Side-chain preferences of a nanobody at the surface of a Halococcus cupin

The nanobody covered a patch of a Halococcus cupin where several strands, bearing hydrophobic and basic side chains, met loops rich in acidic residues. All structures and outcomes described here were computed, and statements about binding express the predicted quality of the interface, with no experiment behind them.

Target sequence: MSQRTEALLRRADGIEYEPVDAADGLEKGVLVDEARGAPNFAIRRFTLAAGGDVPKHTNEVEHEQYVLSGEYTVGIGDEEHTVSAGDSLLIPAGVVHWYRNEGEQEGAFICAVPNGDDAIELEE

Starting nanobody sequence: QVQLQESGGGLVQAGGSLRLSCAASGSISSLAIMGWYRQAPGKEREFVATIASDGTANYADSVKGRFTISRDNAKNTVYLQMNSLKPEDTAVYYCAVIRDIFGDSRDGFAYWGQGTQVTVSS

Residues were numbered sequentially along each chain, without an antibody numbering scheme. At the start, the nanobody's framework residues Y37 and F47 lay against target D21, with Y37 also hydrogen bonding to it, while all three CDR loops touched the surrounding surface. A script chose the mutations, all of them in the nanobody. Each mutant was made from, and compared with, the best design so far, called the template.

The first mutant was I33P/N58Y. In CDR1, I33 had rested on target A22 and H57, and in CDR2, N58 had hydrogen bonded to the backbone of target A22. The mutant was inferior by the score and was set aside. Proline made no lasting contact, while tyrosine spread over target A22, A23, D24 and P55 and bonded to D53. This broader coverage apparently did not make up for the lost packing and backbone bond.

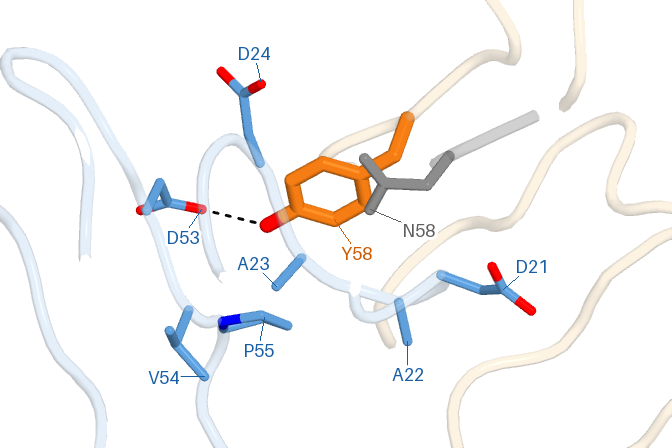
N58Y near target A22, A23, D24 and P55, with the old side chain in gray, the new one in orange and target residues in blue. Each close-up shows one of several predicted models, with close polar atoms joined by dashes; the discussion ignores those that don't recur across predictions.

R99F/D100W altered CDR3, where R99 had formed a salt bridge with target E60 and touched I120, and D100 had hydrogen bonded to target N59. The pair was predicted to destabilize the complex greatly. No reliable binding arrangement emerged, perhaps because two bulky aromatics suited this polar edge poorly.

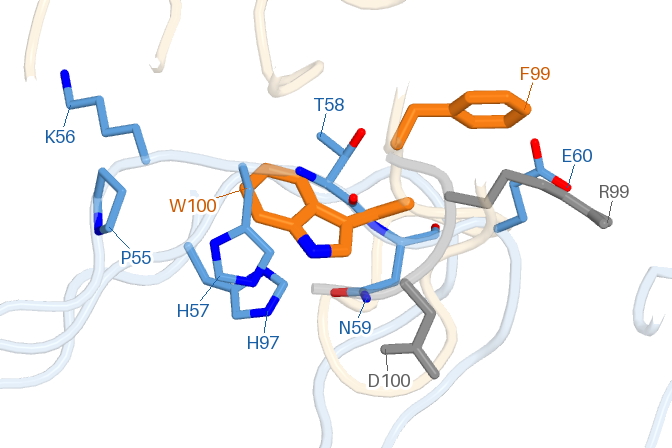
R99F/D100W overlaid on the template's pose, near target H57, N59 and E60.

F102Y/G103A lay further along CDR3. F102 had sat among target L26, F46, H63 and Y99, with a backbone hydrogen bond to K28, which G103 only grazed. This mutant was superior by the score and became the template. Y102 kept the backbone bond, packed against target F46 and H57, and added a hydrogen bond to H57, while nanobody I101 gained contact with target V20. A ring with a polar tip plausibly suited this mix of aromatic and histidine side chains, although alanine may also have helped by stiffening the loop.

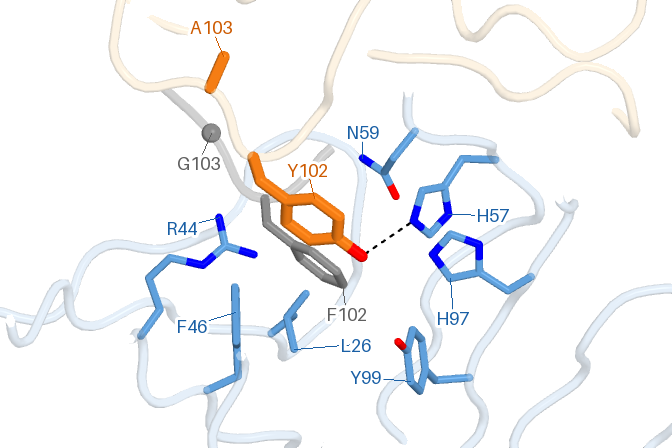
F102Y/G103A with target L26, R44, F46, H57 and Y99.

In I101F/Y102T, the mutations replaced an isoleucine lying on target V20, A22 and H57 and the tyrosine engaging F46 and H57. The result was far inferior by the score. F101 kept the old contacts and added target V54, and T102 bonded to target R44 and still touched F46, but no longer reached H57. The new contacts probably could not compensate for removing the ring at 102.

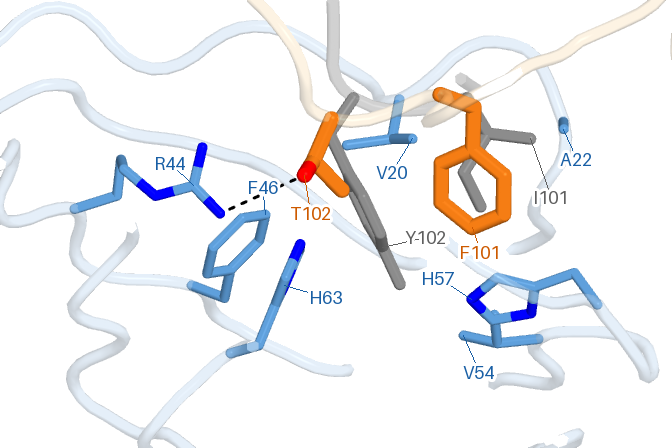
I101F/Y102T among target V20, A22, R44, F46, V54 and H57.

D104Q/F109I changed two more CDR3 residues. D104 had formed a salt bridge with target K28 while lying near the like-charged D33, and F109 had no persistent contact. These mutations were predicted to destabilize the complex. Glutamine rested on target E18 instead, I109 remained out of contact, and nanobody I101 lost target V20. The salt bridge was seemingly worth more than relief from the nearby repulsion.

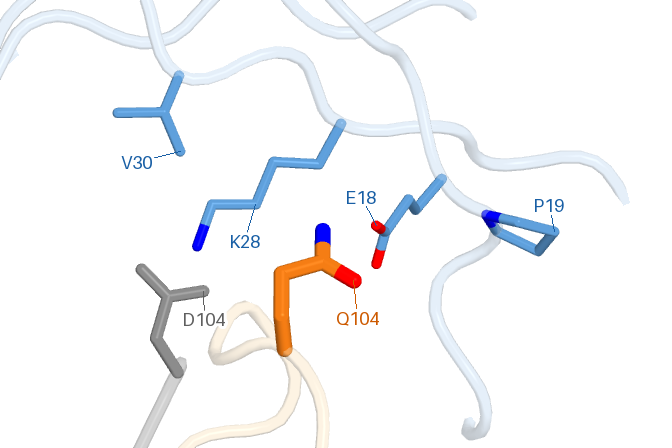
D104Q near target E18 and K28.

I33Y/T50K replaced two residues that both leaned on target A22. By the score it fell far below the template, and the nanobody could not be placed with confidence. A long, charged lysine may have been hard to accommodate against that small alanine, but its effect could not be separated from the tyrosine's.

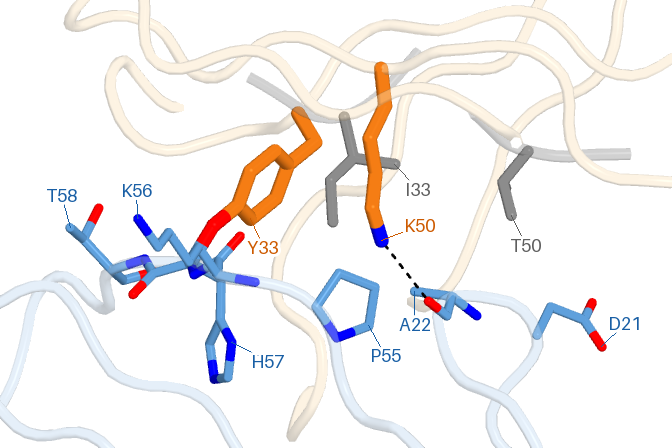
I33Y/T50K near target D21, A22, P55 and H57.

T50S/A52S put serines in CDR2, where T50 had packed against target A22 and A52 against target P55. The mutant proved inferior by the score. S50 only brushed target D21 and A22, whereas S52 stayed on P55, joined there by nanobody T56. Removing the threonine methyl group likely loosened the fit, and a hydroxyl at 52 may have offered little against a proline ring.

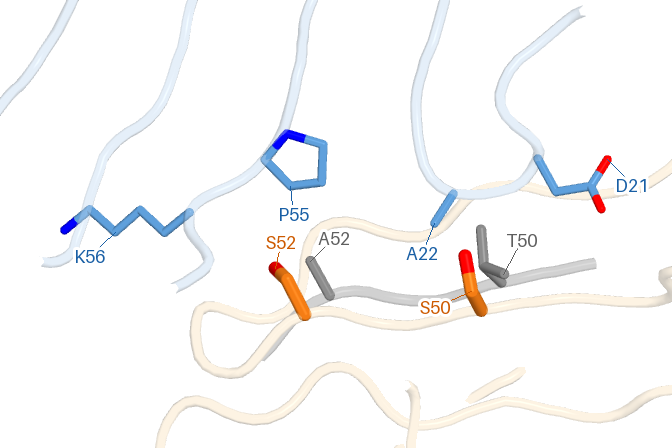
T50S/A52S beside target D21, A22 and P55.

D100N/F109Y involved two residues with little hold on the target, as D100 by then scarcely reached target N59 and F109 had no regular partner. The mutations were predicted to stabilize the complex and were carried forward. N100 hydrogen bonded to both the backbone and side chain of target D117, while Y109 only skimmed target D21 and A22. Nanobody A103 and D104 gained contacts with target D118, and R99 lost its salt bridge to target E60. Exchanging a negative charge for an amide that donates hydrogen bonds probably let CDR3 settle against this acidic loop, though it was not tested alone.

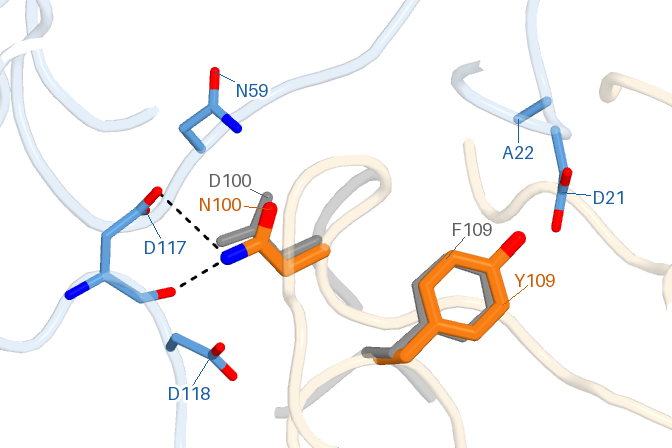
D100N/F109Y with target D21, A22, N59, D117 and D118.

N58D/R99L replaced the asparagine bonded to the backbone of target A22 and an arginine that now just reached target A119. A large destabilization was predicted, and no dependable pose was found. Aspartate lacks the amide donor and would bring negative charge toward target D21 and D24, while leucine removed a positive charge facing an acidic surface. Either could have contributed.

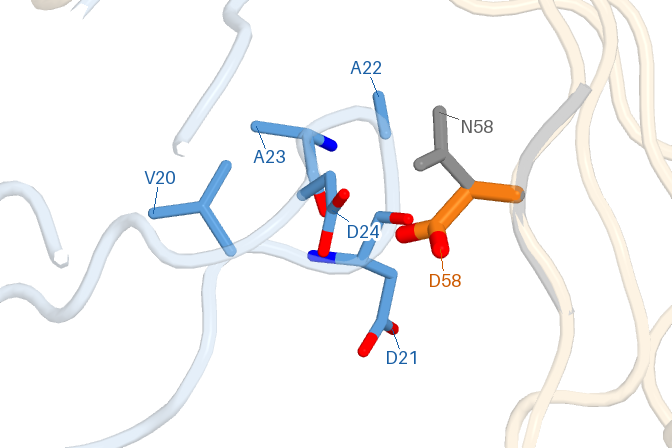
N58D overlaid on the template's pose, near target D21, A22 and D24.

A52L/N58Y enlarged two CDR2 residues, the alanine on target P55 and the asparagine bonded to target A22. This mutant was much inferior by the score and had no well-defined position on the target. Since Y58 had been accommodated in the first mutant, crowding of P55 by leucine was a possible cause.

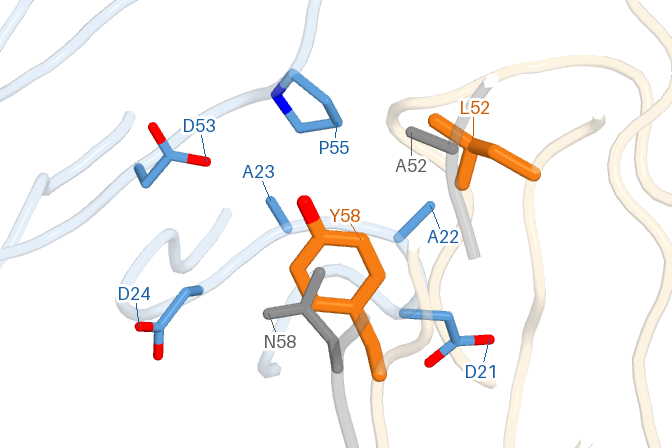
A52L/N58Y near target A22, D24, D53 and P55.

In N58W/D107Y, the same asparagine was exchanged along with a CDR3 aspartate that had lain close to the like-charged target E121. The complex was predicted to be strongly destabilized. No trustworthy arrangement remained to inspect, but any benefit of removing the repulsion was presumably outweighed by the added bulk or the loss of the asparagine's bond.

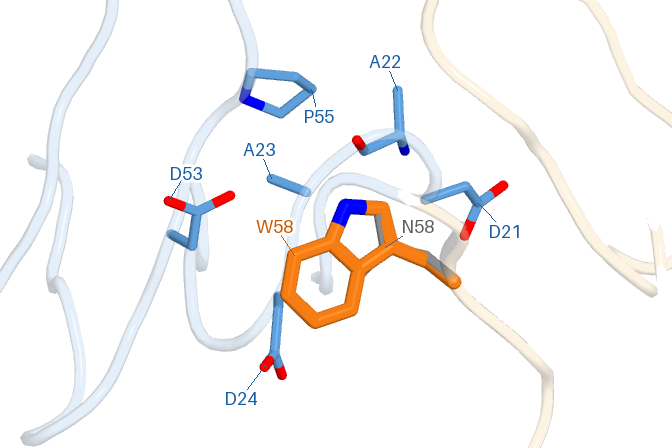
N58W overlaid on the template's pose, near target A22, A23, D24 and P55.

I33F/R99K changed an isoleucine that now packed only against target A22 and the arginine at the fringe of target A119. Superior by the score, it became the new template. F33 spanned target A22, P55 and H57, while K99 kept the positive charge without any stable contact. Nanobody T50 also gained packing on target D21, and T56 on P55. The phenyl ring likely filled the space between two target loops better than isoleucine had. If so, the earlier result with I33Y/T50K owed more to the lysine or the tyrosine hydroxyl than to ring size.

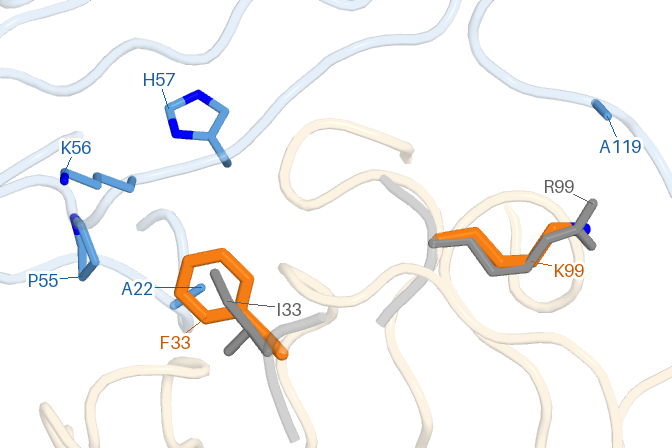
I33F/R99K with target A22, P55, H57 and A119.

N58Y/D104S replaced two polar residues. N58 had bonded to the backbone of target A22 and touched A23, and D104 had paired with target K28 and bonded through its backbone to D118. The mutant was far inferior by the score. Y58 again covered target A22 to D24 and P55 and bonded to D53, while S104 kept the D118 bond but offered K28 only a neutral hydrogen bond. Nanobody T50, T56 and Y102 each lost a packing contact, suggesting that the interface had loosened more widely.

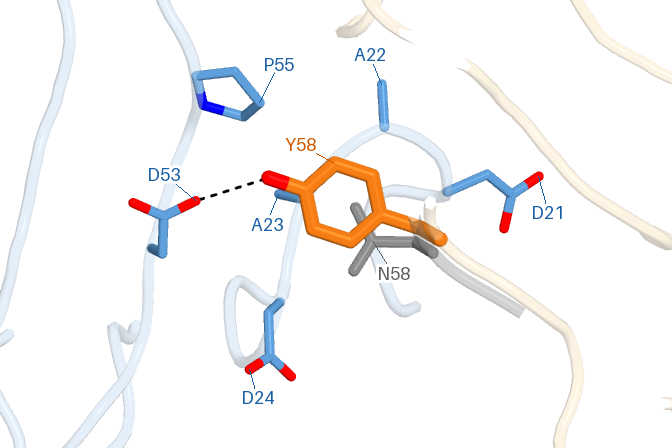
N58Y beside target A22, A23, D24, D53 and P55.

L31Y/Y102L swapped residue types between CDR1, where L31 had touched target V96, and CDR3, where Y102 had lain among target V20, F46, H57 and H63. The exchange was predicted to destabilize the complex markedly. Y31 added contact with target K56, but L102, though still on V20 and F46, lost both histidines, and nanobody I101 slipped off V20. As with threonine, a nonaromatic side chain appeared unable to fill this recess.

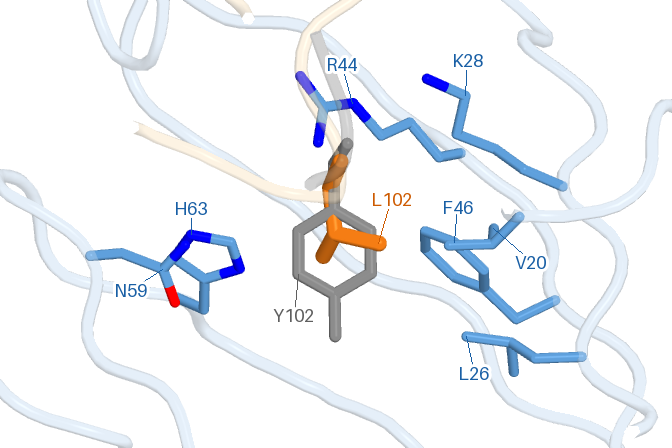
Y102L among target V20, L26, K28, F46 and H63.

F33P/Y102F removed the ring lying across target A22, P55 and H57, together with the tyrosine hydroxyl bonded to H57. The score placed it far below the template, and its binding mode was unresolved. Phenylalanine at 102 had been compatible with the starting complex, so proline was the likelier problem, perhaps compounded by weakening two contacts with H57 at once.

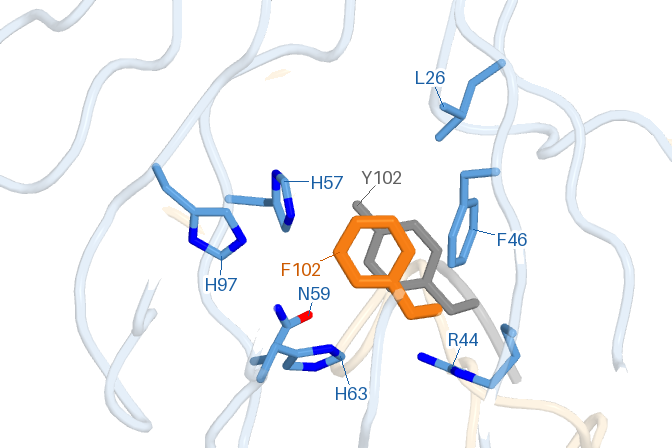
Y102F near target L26, F46, H57 and H63.

D104A/D107K replaced the aspartate paired with target K28 and another that no longer had a consistent partner. A large loss of stability was predicted. A104 hardly reached target K28 or D118, and although K107 lay against target E121, nanobody N100 and S105 lost hydrogen bonds to target D117 and D118. The salt bridge may therefore have helped to hold this whole stretch of CDR3 in place.

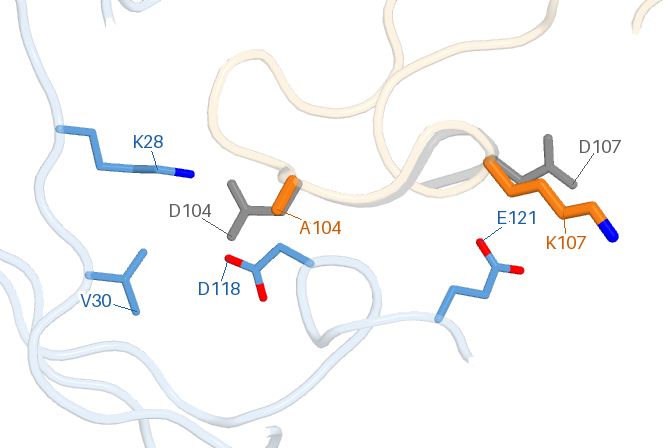
D104A/D107K with target K28, D118 and E121.

The best design overall carried I33F/R99K/D100N/F102Y/G103A/F109Y. It was far superior to the starting nanobody by the score, and its interface was predicted with confidence.

Final nanobody sequence: QVQLQESGGGLVQAGGSLRLSCAASGSISSLAFMGWYRQAPGKEREFVATIASDGTANYADSVKGRFTISRDNAKNTVYLQMNSLKPEDTAVYYCAVIKNIYADSRDGYAYWGQGTQVTVSS

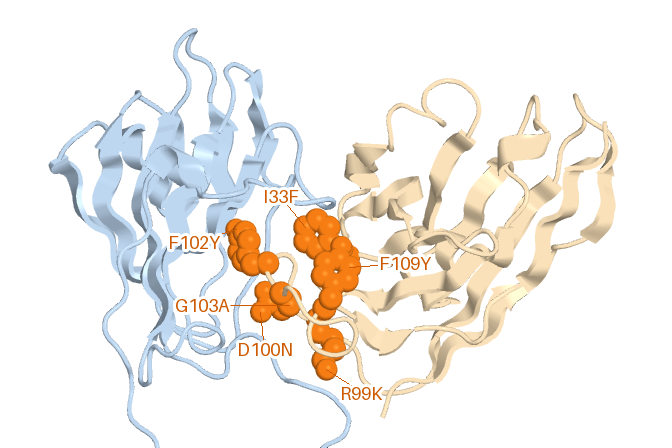
The final complex, with the target in pale blue, the nanobody in pale orange and side chains that differ from the start as orange spheres.

Because mutations came in pairs, the preferences of single positions remained inferences. The predictions favored an aromatic residue at nanobody position 102, preferably tyrosine, reaching target F46, H57 and H63, with I101 beside it and phenylalanine at 33 across target A22, P55 and H57. Around target D21, A22 and P55, they favored a compact CDR2 with T50, A52 and N58, supported by the unvaried Y37 and F47. In CDR3, they favored a neutral hydrogen-bond donor at 100 facing target D117 and an aspartate at 104 paired with target K28. A basic residue at 99 was compatible with the best designs, although its contacts did not explain why.

The mutants the predictions disfavored were those with proline at 33, serines or bulkier residues at 50 and 52, any tested replacement of N58, hydrophobic residues at 99, a nonaromatic residue at 102 or a neutral one at 104. In these models, adding contacts was not enough when the same mutant gave up close packing or a well-placed polar bond.